Engineer: The target is a copper-binding protein from Pseudomonadota, possibly one domain of it: MTIRNNIILAGLAATCIYFSAATAHHSHGNYEMTEYTHLEGTVMELHWMNPHTWIYLEVQDGNEEAMVWALEGGSPGALLRGGWEPDTIEAGDEITVRCHRLKDDSNGCLLGFIALPGGEEKEFD

The starting design is an 86-residue minibinder: MEIIKEGNNYLLIYKDVPVIVRYFEKHKVLGVPFLFEGDIRPFMADVDDWKESNIEKYVKKLYDKLMEMVKNGDDSHLVFLKGFLN

Modelled complex:
Amino acid sequence: MTIRNNIILAGLAATCIYFSAATAHHSHGNYEMTEYTHLEGTVMELHWMNPHTWIYLEVQDGNEEAMVWALEGGSPGALLRGGWEPDTIEAGDEITVRCHRLKDDSNGCLLGFIALPGGEEKEFD
Amino acid sequence: MEIIKEGNNYLLIYKDVPVIVRYFEKHKVLGVPFLFEGDIRPFMADVDDWKESNIEKYVKKLYDKLMEMVKNGDDSHLVFLKGFLN
């Protein structure tokens, strides 16, 4: 049985968590982390890949032309632990999000929370 | 260079870096994540006159931008480049 392998992996995971916390902050430097932006739109595609999931969202802003937003999400591992699955969000789904927009006001956002229609928002980070 | 189409994405390897290319025709915007050094480095750029035959040219220009960012210590994950590919 492989019980010893699980103990070794758990020890490595704990070490990686400390190291990742020390290095992760600089990868978010171009997002405005002090406030949330709220978006509503239609999912165009979700990339379920490591180290970050990515969602393309079509956002209609009143009578203006719809725009594509790029949304950075959490890792597949973190999302699975939070109860998300690869097919929970699919192209064509309408969602609302709270996210940290790019400081230069481009249509990019670092996801904090997603809500499906009629549902409560849930962490997607 | 071999380019594989899967759904709405074009998959290729440029200078040993896997790249995913997605064009949003209605919006005239190109999304290009590079899977670079264990991370994802995506670009978004407007492309007014999309041609499938130009994919390698777009990827080359964006790769050169990525290399410039790496040289300058710019670790931004997502970058929008207005006018860069037009």

Where do they meet?

Analyst: The structures and outcomes here are computed, so experiments might show different effects on binding. The binder covers target strands bearing Trp54, Tyr56, Val68 and Ala70, plus nearby loops. Binder Phe24, Ile40, Leu78 and Phe80 supply much of the nonpolar contact. Among the polar contacts, binder Asn9 and Arg22 meet target Glu45, binder Lys26 and His27 meet target Glu58, and binder His77 meets target Glu72.

Engineer: What does P33M, in the binder's fourth strand, do?

Analyst: It is predicted to strengthen binding greatly. The proline only grazes target Tyr56, whereas methionine lies against target His47, Trp54 and Tyr56. Its long, flexible side chain probably fills space over those rings that proline cannot reach. Binder Arg22 also gains a hydrogen bond to the backbone of target Met44, while the binder's own Met44 loses contact with target Ala70. This variant becomes the working design.

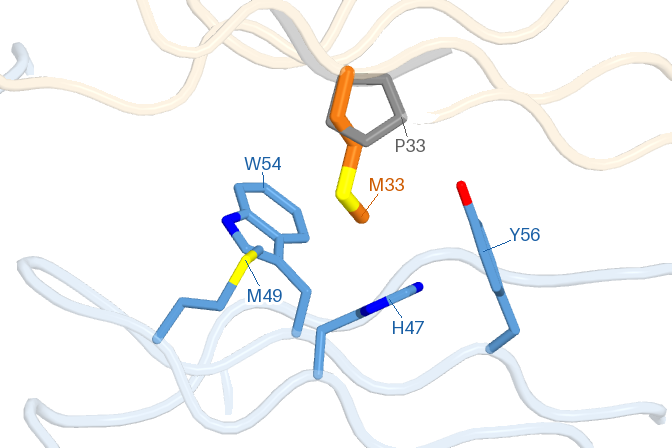
P33M beside target His47, Met49, Trp54 and Tyr56, with the old side chain in gray overlaid on the new pose, the new one in orange and target residues in blue. These views use one predicted model apiece and draw its polar contacts as dashes; the text follows the consensus of the predictions, so the two can differ.

Engineer: And N72E, in the helix?

Analyst: Predicted binding stays about the same. Neither side chain keeps contact with the target, so the added charge has no evident partner. Binder His77 gains a hydrogen bond to the backbone of target Ser27, without apparent benefit. Asn72 stays.

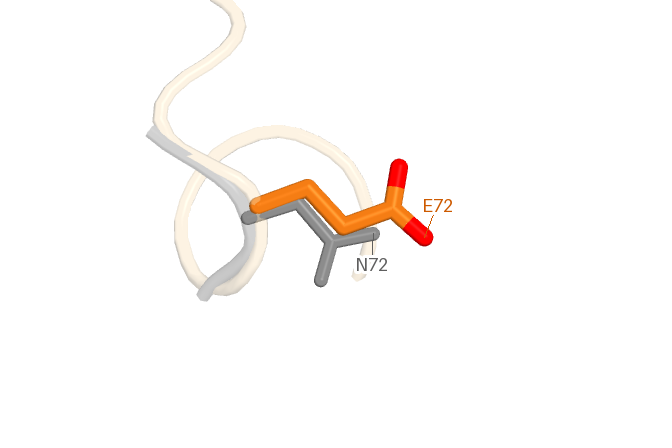
N72E, with no target residue near enough to draw.

Engineer: What about W50F, in a loop?

Analyst: That swap is predicted to leave binding essentially unchanged. Neither the tryptophan nor the smaller phenylalanine engages the target, and the working design stays as it is.

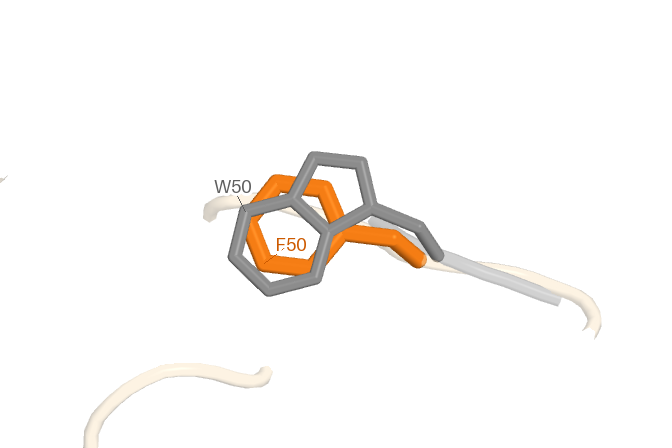
W50F, with no target residue in drawing range.

Engineer: How does N9Q, in the second strand, fare?

Analyst: It is predicted to weaken binding sharply. Asparagine hydrogen-bonds to target Glu45, but glutamine only brushes that residue and target His47. The amide is the same, so the extra methylene probably carries it out of position. Binder Arg22 now rests against Glu45 but loses its bond to the target Met44 backbone, and a new bond from binder His77 to the target Ser27 backbone does not compensate. Asn9 is kept.

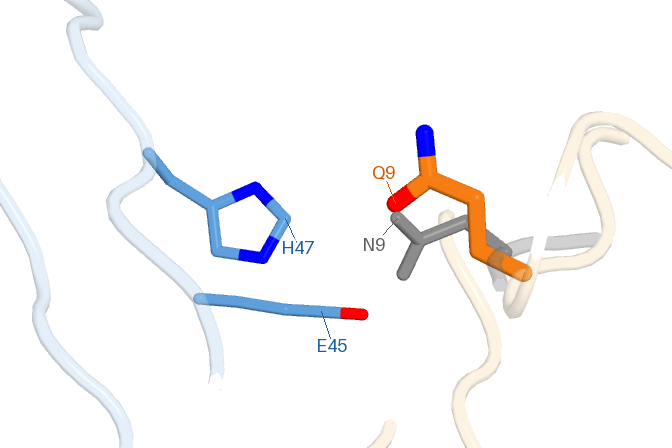
N9Q beside target Glu45 and His47.

Engineer: And L12F, on the same strand?

Analyst: Little change in binding is expected. Neither leucine nor the aromatic ring makes lasting contact with the target, and the swap is not adopted.

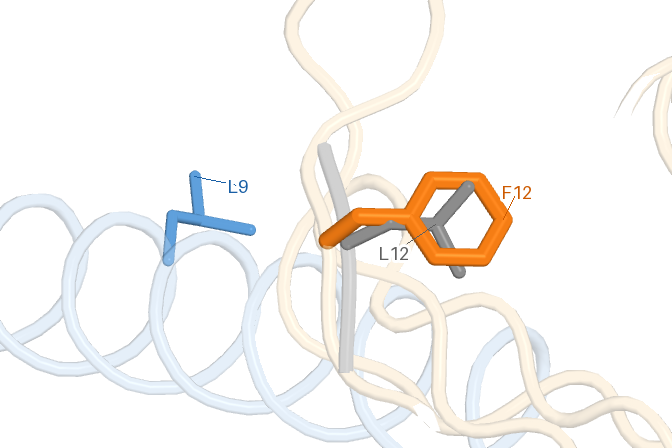
L12F with target Leu9.

Engineer: What happens with K26E, L78Y and F80I together?

Analyst: The combination is predicted to weaken binding. Binder Lys26, in a loop, forms a salt bridge with target Glu58, and glutamate puts a like charge there instead. In the sixth strand, Tyr78 keeps leucine's contacts with target Trp54, Ala70, Leu102 and Gly108. Binder Ile80 still touches target Ser106 and Asn107 but loses Leu102 and Gly108, and binder Asp39 picks up target His26. Repulsion and reduced packing are both plausible causes, but this variant cannot separate them. None of the swaps is kept.

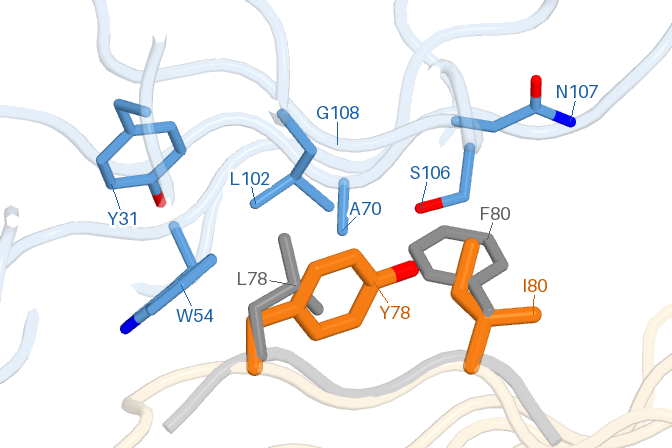
L78Y and F80I among target Trp54, Ala70, Leu102, Ser106, Asn107 and Gly108.

Engineer: How about M33W with D39T and S76Y?

Analyst: These are predicted to weaken binding severely, and the variant has no reliable bound arrangement from which to read contacts. In the working design, binder Asp39 touches target His25, and binder Ser76 skims target Asn30. A rigid tryptophan may be too large for the space binder Met33 fills, though either accompanying swap could be responsible. The variant is dropped.

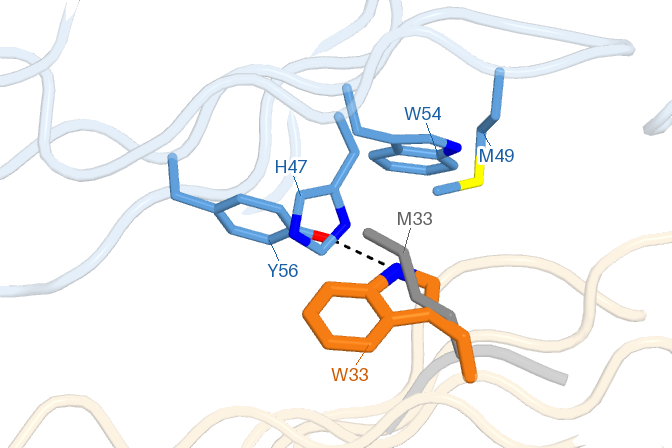
M33W with target His47, Met49, Trp54 and Tyr56.

Engineer: What does the loop swap D75Q do?

Analyst: Modelled binding hardly moves. Aspartate has no persistent target contact in the working design, and glutamine only just reaches target Ser27, whose backbone gains a hydrogen bond from binder His77. The charge here seems unimportant, and Asp75 remains.

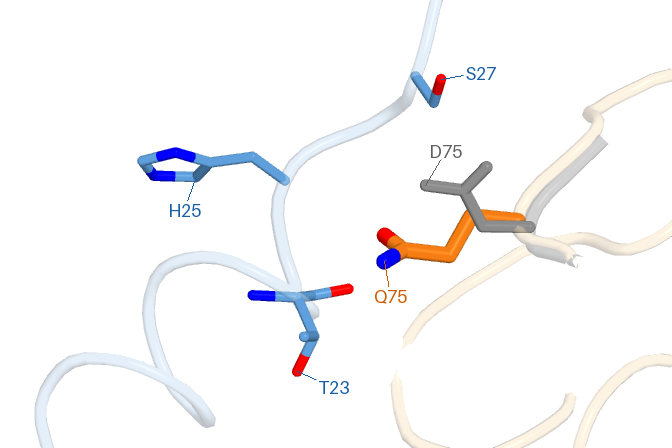
D75Q near target Thr23, His25 and Ser27.

Engineer: And V32I, in the fourth strand?

Analyst: Binding is predicted to be much the same. Both side chains merely graze target Tyr56, so the added carbon apparently finds nothing more to cover. Val32 stays.

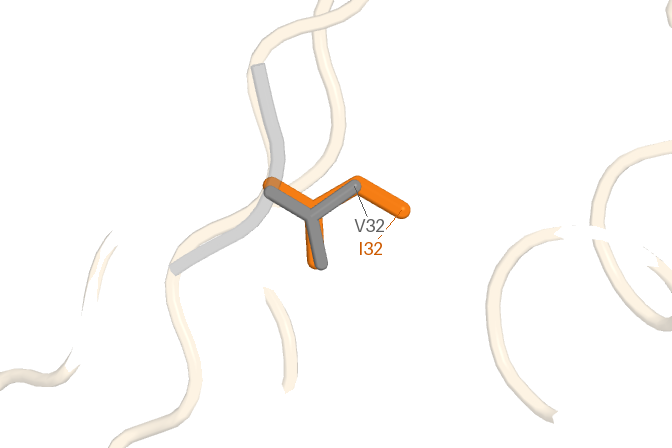
V32I, shown without target residues because none is close enough to draw.

Engineer: What comes of combining P42L, W50F and M67Q?

Analyst: Together they are predicted to strengthen binding. Leu42, in the binder's fifth strand, sits against target Trp54 as the proline does, and binder Met44 regains contact with target Ala70. Binder positions 50 and 67, the latter in the helix, stay off the target before and after. Leucine may suit a strand and the tryptophan's surface better than proline. Still, although W50F alone is neutral, nothing isolates P42L or M67Q. All three enter the working design.

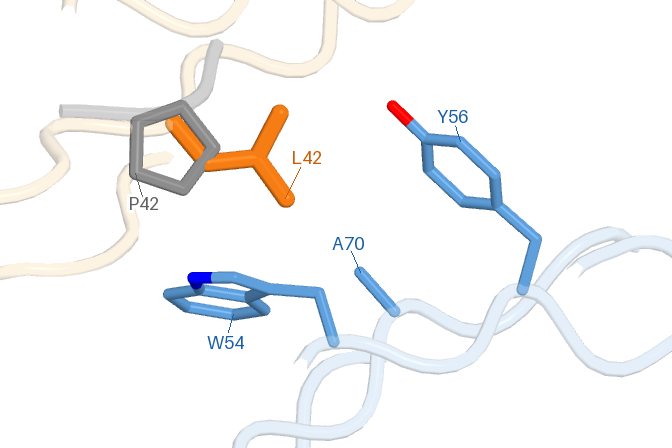
P42L beside target Trp54, Tyr56 and Ala70.

Engineer: From there, what about F80N?

Analyst: No real change in binding is predicted. Phenylalanine spans target Leu102, Ser106, Asn107 and Gly108, whereas asparagine touches only Ser106 and hydrogen-bonds to it. That bond may offset the lost packing, or this spot may contribute little. Phe80 is retained.

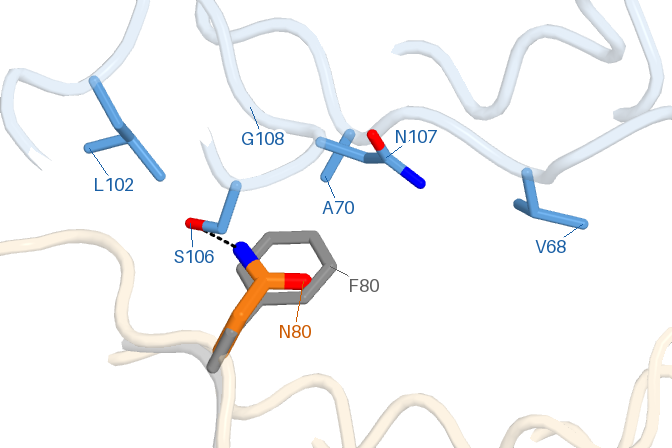
F80N with target Leu102, Ser106, Asn107 and Gly108.

Engineer: And K26N, I40V and L78W as one variant?

Analyst: That set is predicted to weaken binding greatly. Binder Asn26 loses the salt bridge to target Glu58. The shorter Val40, in the fifth strand, keeps target Met49 and Trp54 but loses Pro51. Binder Trp78 extends to target Ser106 and Asn107, yet gives up the backbone hydrogen bond to target Asn30. Binder Ile20, Met44 and Phe80 also come away from target Met49, Ala70 and Leu102, respectively. The bulky ring may prop the surfaces apart, although the blame cannot be assigned to one swap. The working design stands.

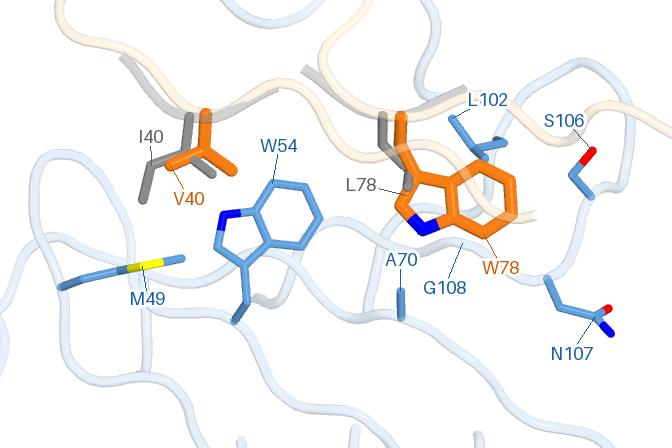
L78W and I40V among target Met49, Trp54, Ala70, Leu102, Ser106 and Asn107.

Engineer: How does M44Y, in the binder's fifth strand, fare?

Analyst: On its own it is predicted to weaken binding drastically. Methionine fits against target Tyr56 and Ala70, while the tyrosine variant has no dependable placement on the target. A stiff ring with a polar tip probably cannot fit where the flexible chain does. The binder keeps Met44.

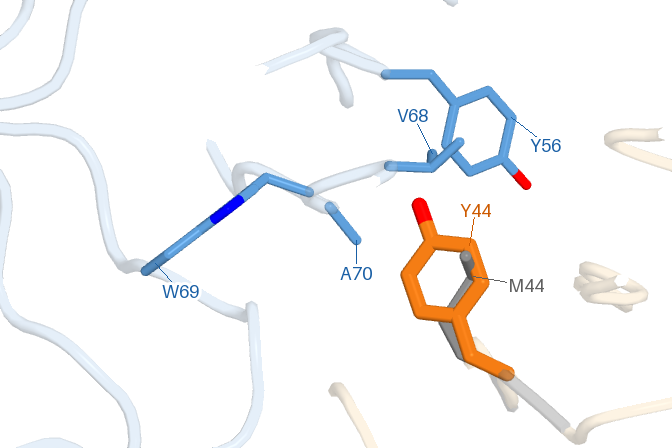
M44Y overlaid on the earlier pose, with target Tyr56, Val68, Trp69 and Ala70.

Engineer: What about H27N, I40P and L78T?

Analyst: They are predicted to weaken binding by a wide margin, leaving the bound structure uncertain. In the working design, binder His27 hydrogen-bonds to target Glu58 and lies against target Met44, Met67 and Val68, while binder Ile40 and Leu78 both touch target Trp54. The smaller replacements offer less nonpolar surface, and proline may distort the strand, but their separate effects are unknown. None is carried forward.

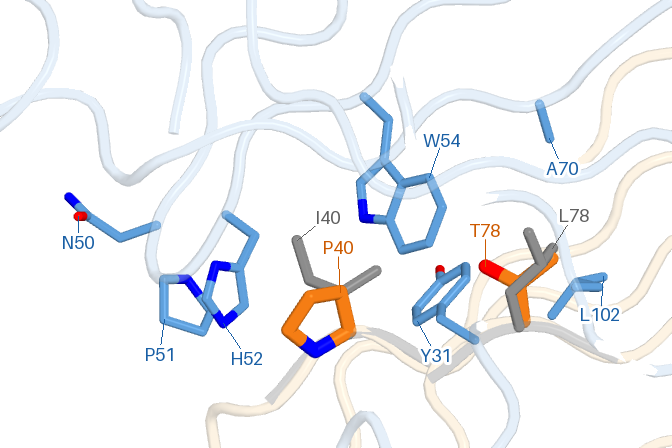
L78T and I40P overlaid on the earlier pose, with target Pro51, His52, Trp54, Ala70 and Leu102.

Engineer: What does K26R do?

Analyst: It is expected to leave binding about level. Arginine preserves the salt bridge to target Glu58, suggesting that either positive side chain serves. Lys26 stays.

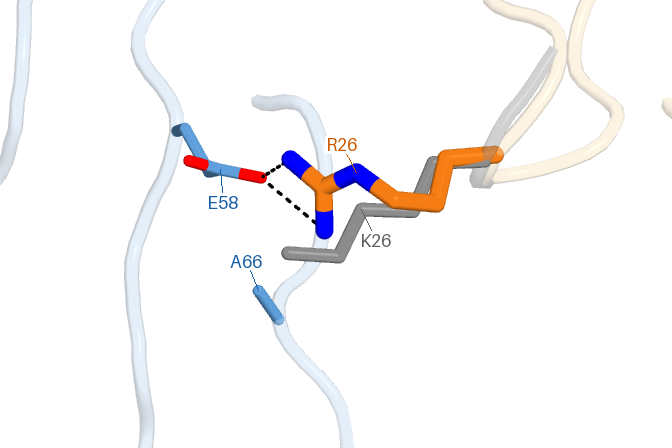
K26R beside target Glu58 and Ala66.

Engineer: And F80I by itself?

Analyst: Predicted binding is again about the same, so Phe80 remains. Isoleucine loses target Gly108 but keeps Leu102, Ser106 and Asn107. This points toward K26E or L78Y as the trouble in the earlier combination, although the working design now differs.

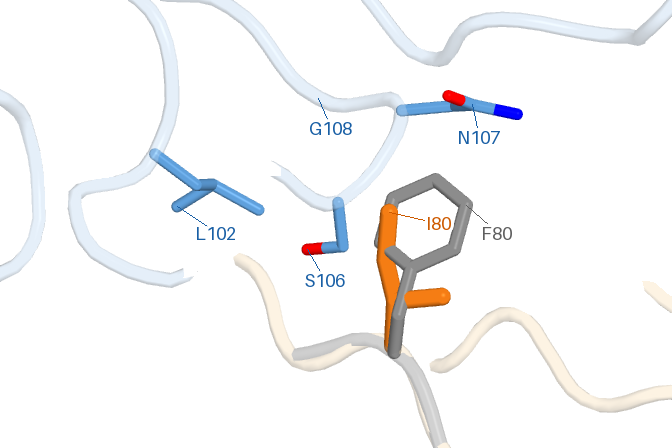
F80I with the old binder overlaid on the new pose, near target Leu102, Ser106, Asn107 and Gly108.

Engineer: Which design comes out best overall?

Analyst: The one carrying P33M, P42L, W50F and M67Q, which together are predicted to strengthen binding greatly over the start, with a confidently modelled interface. Its sequence is: MEIIKEGNNYLLIYKDVPVIVRYFEKHKVLGVMFLFEGDIRLFMADVDDFKESNIEKYVKKLYDKLQEMVKNGDDSHLVFLKGFLN

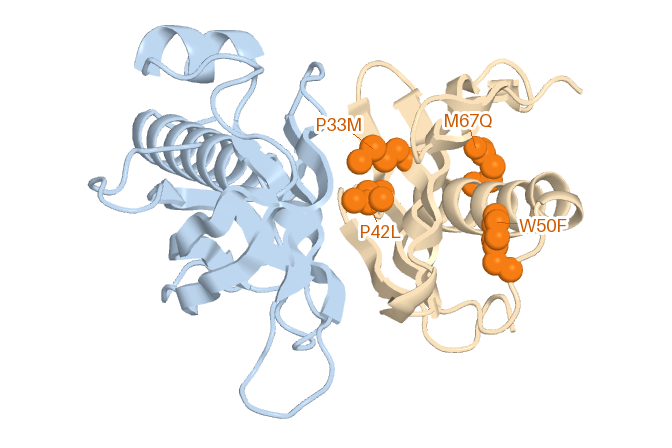
The final complex, with the target in pale blue, the binder in pale orange and the side chains changed from the start as orange spheres.

Engineer: So what does this target want from a binder?

Analyst: The predictions favor nonaromatic, nonpolar side chains over the patch around target Trp54, Tyr56 and Ala70. Binder Met33 has the clearest support, and Met44 is much preferred to tyrosine. Ile40, Leu42 and Leu78 fit the pattern, though their evidence comes from combined swaps.

Around that patch, the predictions favor well-placed partners for the target's glutamates: binder Asn9 and Arg22 for Glu45, and binder His27 with lysine or arginine at 26 for Glu58. Binder position 80 tolerates smaller or polar side chains, and single swaps away from the interface change little. The clearest things to avoid are lengthening Asn9 to glutamine and putting tyrosine at 44. Less certainly, the predictions also disfavor large rings at 33 or 78, smaller side chains at 27, 40 or 78, and losing the positive charge at 26.